# A nanobody against a Paenibacillus AraC effector-binding domain

The target is an AraC effector-binding domain-containing protein from Paenibacillus.

Target sequence: MVKLRDLPELQVIGWTNVNASGEPYPNLWEFVFGELDIDAKFDSIPSKVQDSGCYLGLFQNRTSVPRLWEQAAWDHEFFLAVEVKQLDFIPEGLVQKTFPASAYAIFTANGVPHSAFQNTWNHIHNEWLPHSEYMFNPDGVFFIQYTENSGPDDERFEAHLCVPIKKK

Starting nanobody, numbered sequentially along the chain: QVQLVESGGGLVQAGGSLRLSCAASGIVSSILRMAWYRQDPGKQRALVARINIFGKTEYDDSVKGRFTISRDNAKNTVHLQMNSLKPEDTAVYYCNAKKFFRRRQYWGQGTQVTVSS

The predicted pose of the binder on its target:
């Protein structure tokens, strides 16, 4: 159900919306996978961590709860990225980032894409965290570990929500 | 689970044409990219052409202007129109597919293309 993990510092290379913050992307995945062709750029990175081949969606908002499928007119930074062993080659249009080590609580979101994320996030914040010995760690980064069933129209959506935590 | 089935390979004289086809079946709702690779004996598979669901294409330099990749998103099929074939195009050609968000790839069984002088 929930898994607890201590993760080391995350080093990633990916695309960020920082220069487009405040404006919604009506077709985010079409831009990122179509025009930018981020898949080809990720293929070109030699230093990727040789794990399950997961892409990560990271949300760098200092104090706010991310709205995973809705872009609000308030500041948060989204990264679509791959984890790397070292920071060396960066394809054109991508950036590198490092996120601090933290303990994580890992939840699986299942079902219809948008409601799966929303229901899981609401459970974490309204039920799990308040009744746990943990609180949200604002020094960490909330991220999604995507699966092969994380596509925008997958009938059996699955993704993992990785919540940075610390003891109350 | 995605299954890929190729067709259209065979023997053709130099200067001729072939059309390769590949149909994806199974859980196909999130296929981002489909591609054709070739394999020469003793070598790793090499990209020939690819096309993603949004229409972006990439070709190996050796086939530009001669080969055209196309995709029917509704049927999850990909085609490779191979014109002006040369003996050096002789290889086993593999259909390949990749879903969103993961690096895992799916492969067909391959189809032989032989171009005689």
């Amino acid at each position: 159900m929930v898994k607890l993990r201590d993760l080391p510092e995350l080093q990633v290379i990916g695309w960020t919306n920082v220069n487009a913050s405040g404006e919604p992307y009506p077709n985010l995945w079409e831009f990122v996978f179509g025009e930018l062709d981020i898949d080809a750029k990720f293929d070109s990175i030699p230093s990727k961590v040789q794990d399950s081949g997961c892409y990560l969606g990271l949300f760098q908002n200092r104090t706010s709860v991310p709205r995973l499928w809705e872009q609000a007119a308030w500041d948060h930074e989204f990264f679509l990225a791959v984890e790397v062993k070292q920071l060396d080659f960066i394809p054109e249009g991508l950036v590198q980032k490092t996120f601090p080590a933290s303990a994580y609580a890992i939840f699986t979101a299942n079902g219809v894409p948008h409601s799966a994320f929303q229901n899981t996030w609401n459970h974490i914040h309204n039920e799990w965290l308040p009744h746990s010995e943990y609180m949200f760690n604002p020094d960490g980064v909330f991220f999604i570990q995507y699966t092969e069933n994380s596509g925008p129209d997958d009938e059996r959506f699955e993704a993992h929500l990785c919540v940075p935590i610390k003891k109350k | 689970q995605v299954q890929l089935v190729e067709s259209g390979g065979g023997l053709v004289q130099a200067g001729g044409s072939l059309r390769l086809s590949c149909a994806a079946s199974g859980i196909v709702s999130s296929i981002l990219r489909m591609a054709w690779y070739r394999q020469d004996p003793g070598k790793q598979r090499a990209l020939v052409a690819r096309i993603n669901i949004f229409g972006k294409t990439e070709y190996d330099d050796s086939v530009k202007g001669r080969f055209t990749i196309s995709r029917d998103n509704a049927k999850n099929t990909v085609h490779l129109q191979m014109n002006s074939l040369k003996p050096e195009d002789t290889a086993v050609y593999y259909c390949n597919a990749k879903k969103f968000f993961r690096r895992r790839q799916y492969w067909g069984q391959g189809t032989q293309v032989t171009v005689s002088s």

Every structure and binding effect described here is a computational prediction, with no measurement behind it.

## CDR1 and the flanks of CDR3

The first step, S30→N/R104→K, gives a binder predicted to be tighter than the starting design. In CDR1, S30 hydrogen bonds to the target's D154. The longer asparagine keeps that bond, adds one to the backbone of target D153, and rests against G151 and D154. In CDR3, K104 gives up the arginine's salt bridge to target E148 and finds no stable partner. The closer fit to the acidic loop is the likelier source of the gain, though the edits are not separated. Both carry forward into the parent, the best design so far.

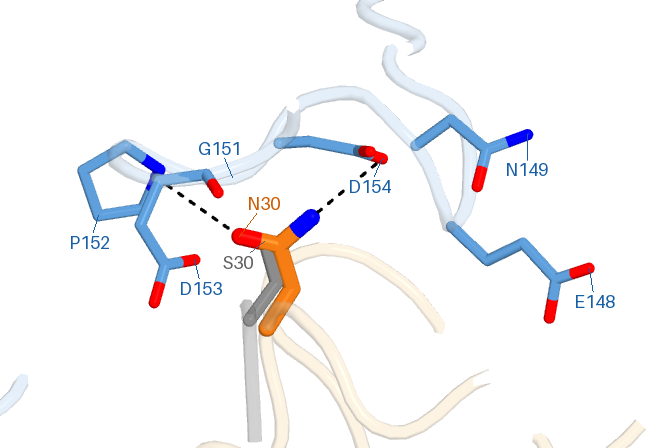
S30→N beside target G151, D153 and D154, with the old side chain gray, the new one orange and target residues blue. Each close-up shows one of several predicted models, with close polar atoms joined by dashes; the description keeps to bonds found in a majority of the models.

Taken together, L32→Y/F100→L appears to disfavor binding in the model. The binder's Y32 keeps the leucine's contacts with target F33 and D39 and adds hydrogen bonds to D37 and the F33 backbone. In CDR3, however, L100 touches only target F33, where the phenylalanine also reached P152, and the binder's N30 loses part of its hold on the acidic loop. The new hydrogen bonds apparently do not make up for the rest, and the parent stays.

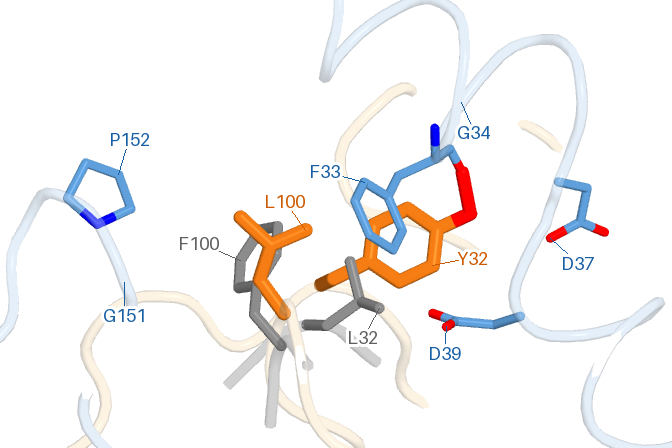
L32→Y/F100→L with target F33, D37, D39 and P152.

Next comes L32→I/K98→R, which is predicted to be looser than the parent. Isoleucine meets the same target residues as leucine, F33 and D39. At the start of CDR3, R98 keeps the salt bridge to target D39 and adds one to D43, but drops the lysine's hydrogen bond to Y55. The binder's N30 again loses contacts along the target loop. Those losses may outweigh the extra ion pair, and neither edit is kept.

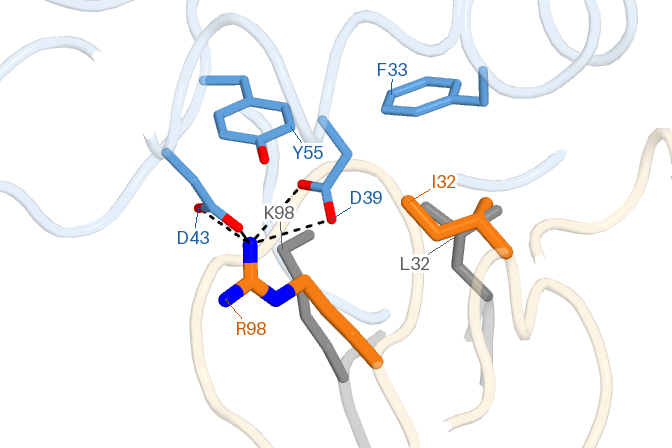
L32→I/K98→R with target F33, D39, D43 and Y55.

If you make S29→L/Y106→F, predicted binding goes down. The binder's S29 only grazes target D153 and D154, and leucine makes no lasting contact there. Removing the hydroxyl from Y106, at the end of CDR3, removes its hydrogen bond to target E148, while the binder's N30 loses its bonds to D153 and D154. Both edits offer nonpolar groups to an acidic surface, which plausibly explains the decline. The parent is unchanged.

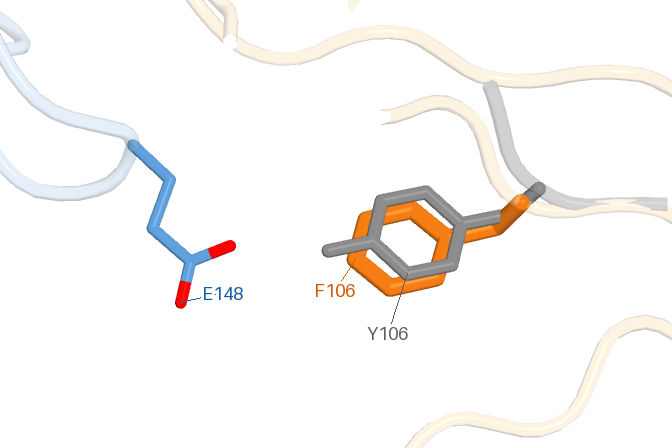
Y106→F beside target E148.

## The tip of CDR3

With R102→S/R103→F, the binder is predicted to bind the target much more readily. R103 lay against target K48 and Y55, putting its positive charge near the lysine's. Phenylalanine removes that repulsion, keeps the main-chain hydrogen bond to target G53, and packs against K48, G53, Y55 and V82. It gives up a hydrogen bond to the target's V49 backbone, but a ring seems better suited to this largely nonpolar patch.

Next door, S102 trades the arginine's salt bridge to target E148 for a hydrogen bond to the G53 backbone, and the binder's K104 now lies against E148. This step cannot divide the credit between the edits, and both join the parent.

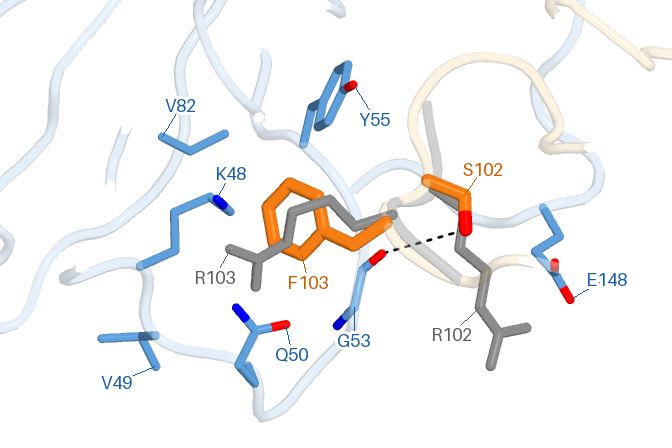
R102→S/R103→F with target K48, G53, Y55, V82 and E148.

For K99→T/F101→H, the model expects binding to fall sharply. The binder's F101 sits among target W29, F33, Y55, L80, Y146, S150 and G151. Histidine keeps the main-chain bond to Y55 and adds a hydrogen bond to the S150 backbone, but no longer packs against F33, Y55, L80 or G151. The binder's T99 also loses the lysine's contact with target E148. I suspect the smaller, more polar ring in a hydrophobic pocket costs most, although either edit could contribute. Both are dropped.

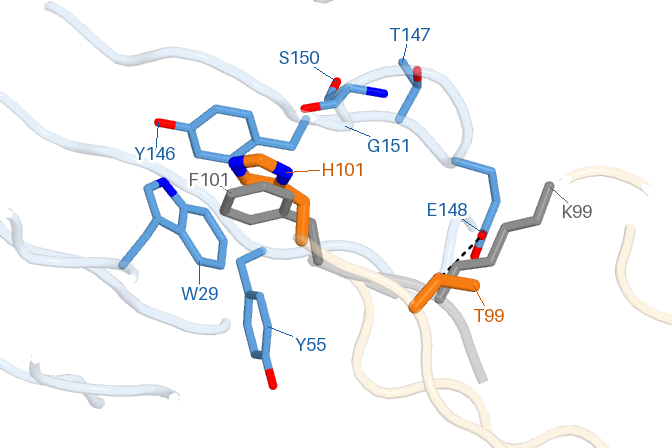
K99→T/F101→H with target W29, Y55, Y146, E148 and S150.

The K98→R/F103→L variant is likely looser than the parent, by the prediction. R98 pairs with target D43 but loses the lysine's contacts with D39 and Y55. L103 still lies against target K48, G53 and Y55 but falls short of V82. Each edit gives up part of what the parent held, so either could be responsible, and the parent stands.

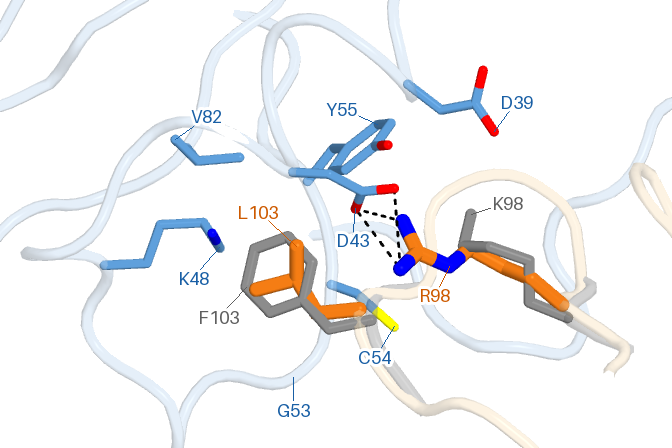
K98→R/F103→L with target D39, D43, K48, Y55 and V82.

## Around target F33 and Y55

As a pair, L32→N/F100→L appears to be binding-neutral in the model. N32 replaces the leucine's packing on target F33 and D39 with a hydrogen bond to D39. L100 retains target F33 but loses G151 and P152. Since leucine at 100 is tolerated here, tyrosine at 32 becomes the stronger suspect in the earlier L32→Y/F100→L step, though the parent has changed since then. Neither edit is adopted.

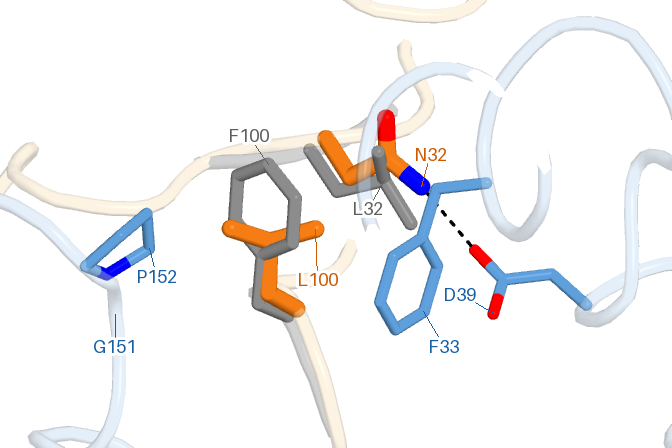
L32→N/F100→L with target F33, D39, G151 and P152.

Predicted binding for F54→Y/K98→R is probably indistinguishable from the parent's. In CDR2, the binder's F54 lies on the target helix at E30, F33 and G34. Tyrosine exchanges the G34 contact for W29, with no hydrogen bond to the target from its hydroxyl. R98 moves the salt bridge from target D39 to D43, this time keeping the bond to Y55. That bond was missing in both weaker R98 variants, a hint that it helps. The parent is retained.

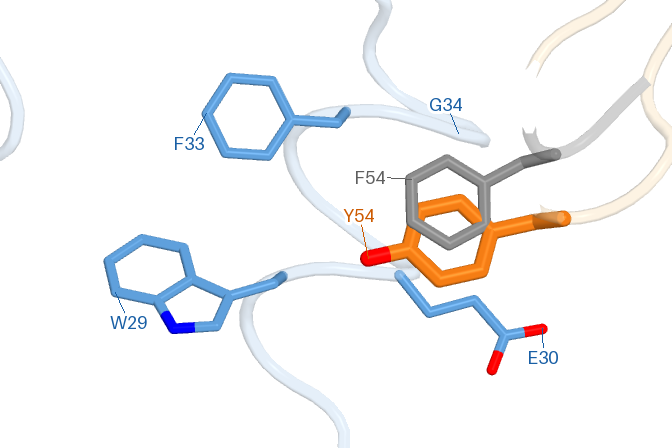
F54→Y with target W29, E30, F33 and G34.

Make L32→N/F103→R, and predicted binding drops steeply. N32 swaps the leucine's packing for a hydrogen bond to the backbone of target F33. The restored R103 forms salt bridges to target D43 and D51, but loses V82 and again puts a positive charge near K48. Meanwhile, the binder's R33 loses its salt bridges to target D39 and D43. Because N32 was tolerated in another pairing, the arginine is the likelier cause. Neither edit carries forward.

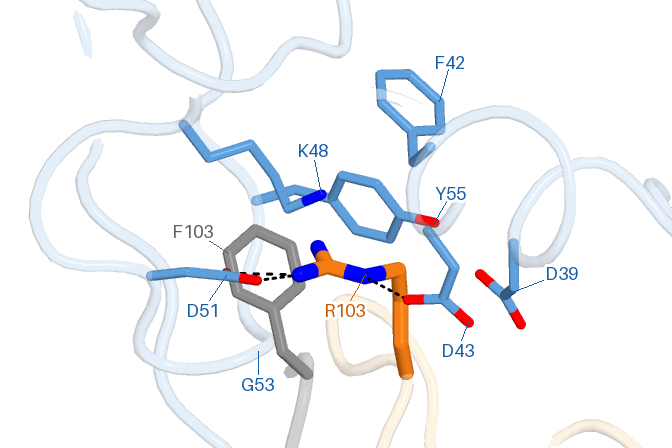
F103→R with target D43, K48, D51, G53 and Y55.

With N30→Q/F103→L, the binder is expected to bind as before. Q30 keeps the hydrogen bond to target D154 while losing the G151 contact. L103 now reaches target V82 as well as K48, S52, G53 and Y55, so an aliphatic side chain can apparently cover this patch. The binder's K98 loses its bond to target Y55, but new salt bridges, including one from K98 to target D43, may compensate. The parent stays.

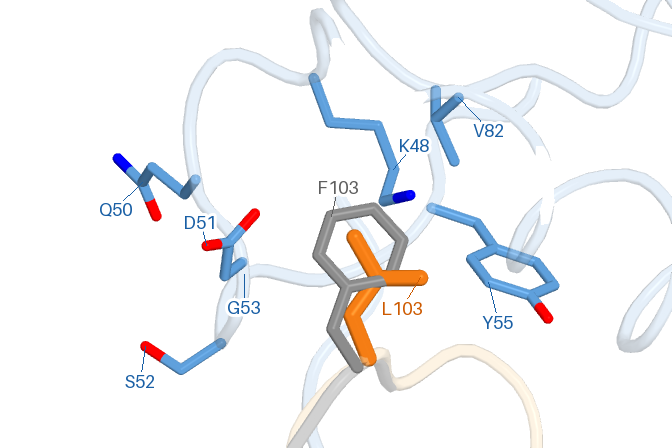
F103→L with target K48, S52, G53, Y55 and V82.

For F100→S/S102→N, the model expects a large fall in binding. S100 touches only target W29, abandoning the phenylalanine's contacts with F33, G151 and P152. N102 loses the serine's hydrogen bond to the target's G53 backbone and lies against T147 and E148 instead. Between them, the binder's F101 stops packing on target Y55. Changing both neighbors may unsettle that central ring, and both edits are discarded.

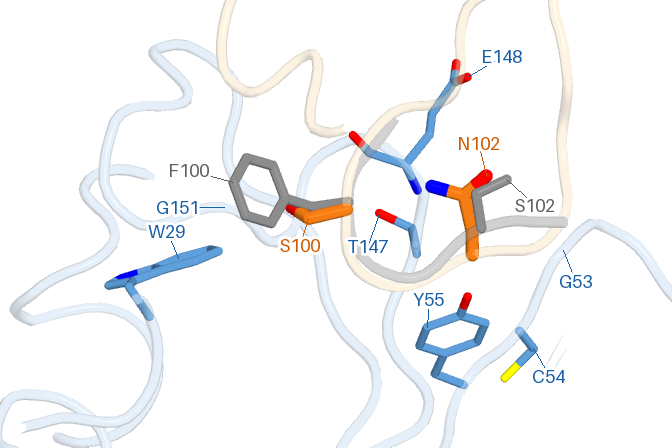
F100→S/S102→N with target W29, G53, T147, E148 and G151.

The L32→V/F100→W variant is likely on par with the parent in predicted binding. The shorter V32 only brushes target F33 and D39, while W100 keeps all the phenylalanine's partners and adds target W29. A gain at one position may offset a loss at the other, or both may matter little. Neither edit is taken up.

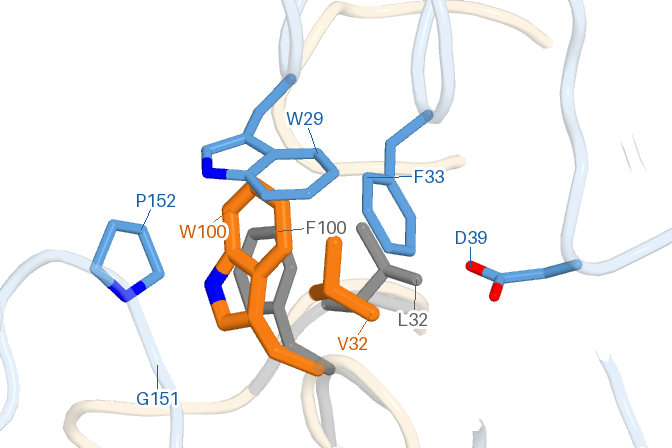
L32→V/F100→W with target W29, F33, D39, G151 and P152.

## CDR3 between target G53 and E148

Together, S102→Y/F103→K appears to disfavor binding strongly in the model. Y102 packs against target G53, C54 and E148 but lacks the serine's hydrogen bond, and the binder's K104 loses its contact with E148. K103 bonds to the backbone of target V49, yet misses V82 and lies against K48. This resembles the result with arginine at 103 and suggests that a cation suits the patch poorly, though the bulky tyrosine may share the cost. The parent holds.

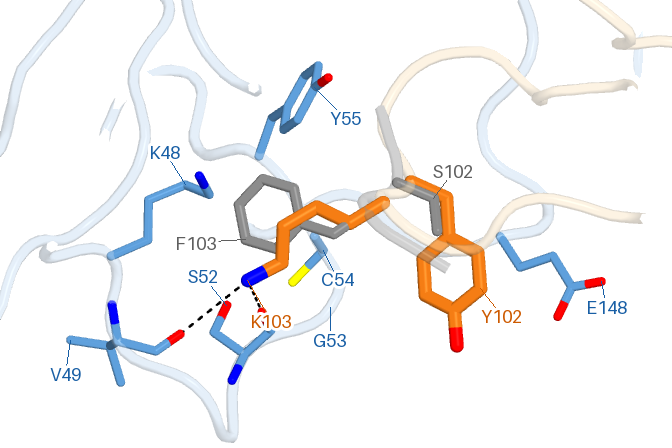
S102→Y/F103→K with target K48, V49, G53, C54 and E148.

F101→I/F103→L is probably looser than the parent, according to the model. I101 keeps most of the pocket contacts but loses target G151 and the main-chain hydrogen bond to Y55. L103 still covers its patch, including target V82, while the binder's K98 and S102 lose their bonds to target Y55 and G53. A similarly placed L103 was tolerated alongside Q30, so the β-branched isoleucine may be disturbing how the loop sits. Neither edit is kept.

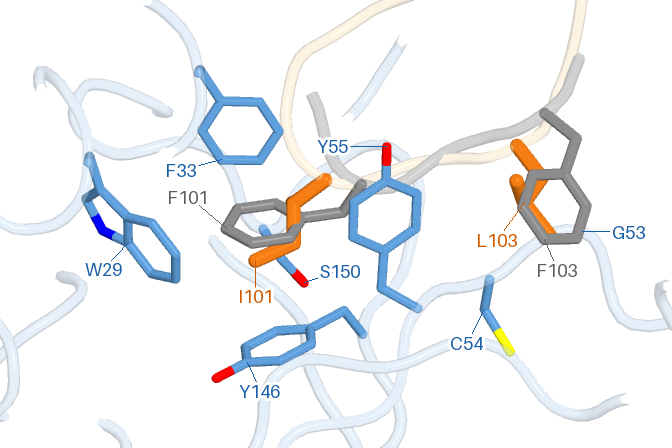
F101→I/F103→L with target W29, F33, G53, Y55 and Y146.

If you make S102→E/Y106→W, predicted binding goes down. E102 loses the hydrogen bond to target G53 and brings a negative charge up against E148. W106 loses the tyrosine's bond to that same glutamate, and the binder's K99 and K104 also lose touch with it. Repulsion and lost contacts around target E148 are a reasonable explanation, and the parent is unchanged.

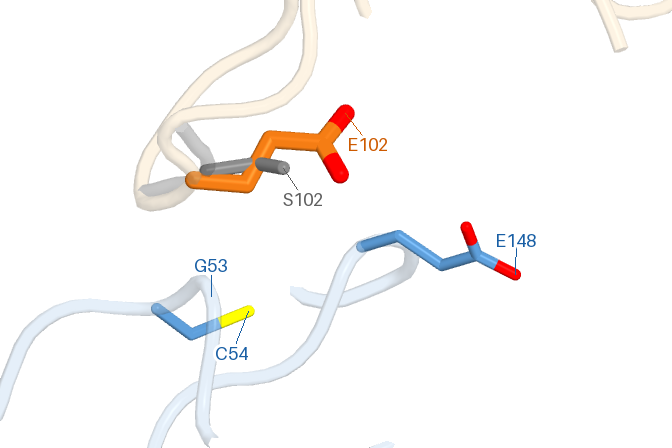
S102→E with target G53, C54 and E148.

## What this target wants

The best design carries S30→N/R102→S/R103→F/R104→K. It is predicted to bind far better than the start, with moderate confidence in the modelled interface.

Final sequence: QVQLVESGGGLVQAGGSLRLSCAASGIVSNILRMAWYRQDPGKQRALVARINIFGKTEYDDSVKGRFTISRDNAKNTVHLQMNSLKPEDTAVYYCNAKKFFSFKQYWGQGTQVTVSS

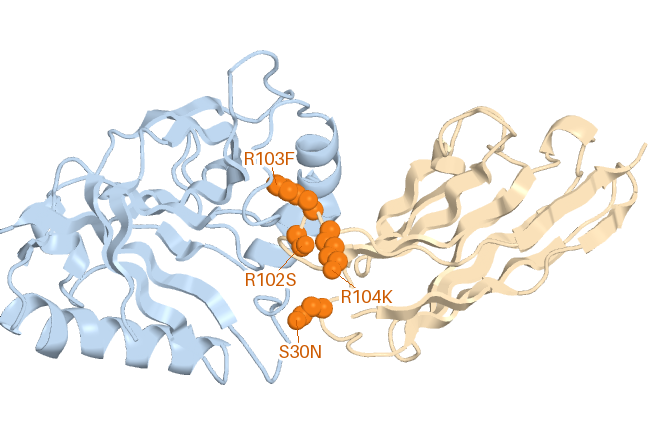
The whole final complex, with the target pale blue, the binder pale orange and the side chains that differ from the start as orange spheres.

The predictions favor a hydrophobic CDR3 tip, though each preference is inferred from paired edits. Binder position 101 does best with phenylalanine, which fills the pocket formed by target W29, F33, Y55, L80 and Y146 and keeps a main-chain bond to Y55. Position 103 wants an uncharged, nonpolar side chain reaching target V82, with phenylalanine preferred and leucine sometimes adequate. Position 100 accepts phenylalanine, tryptophan or, in one pairing, leucine against target F33. At 102, the favored residue is a small serine bonded to the target's G53 backbone.

Around that core, the predictions favor polar partners for the target's acids: an amide at binder position 30 for D154, the binder's R33 and K98 for D39 and D43, and its Y106 hydroxyl for E148. An aromatic ring at binder position 54 covers the target helix near F33.

They argue against a positive charge at 103 beside target K48, a negative one at 102 beside E148, histidine or isoleucine at 101, and serine at 100. Extra salt bridges are no reliable guide, since several variants gain them and are still predicted to bind less well.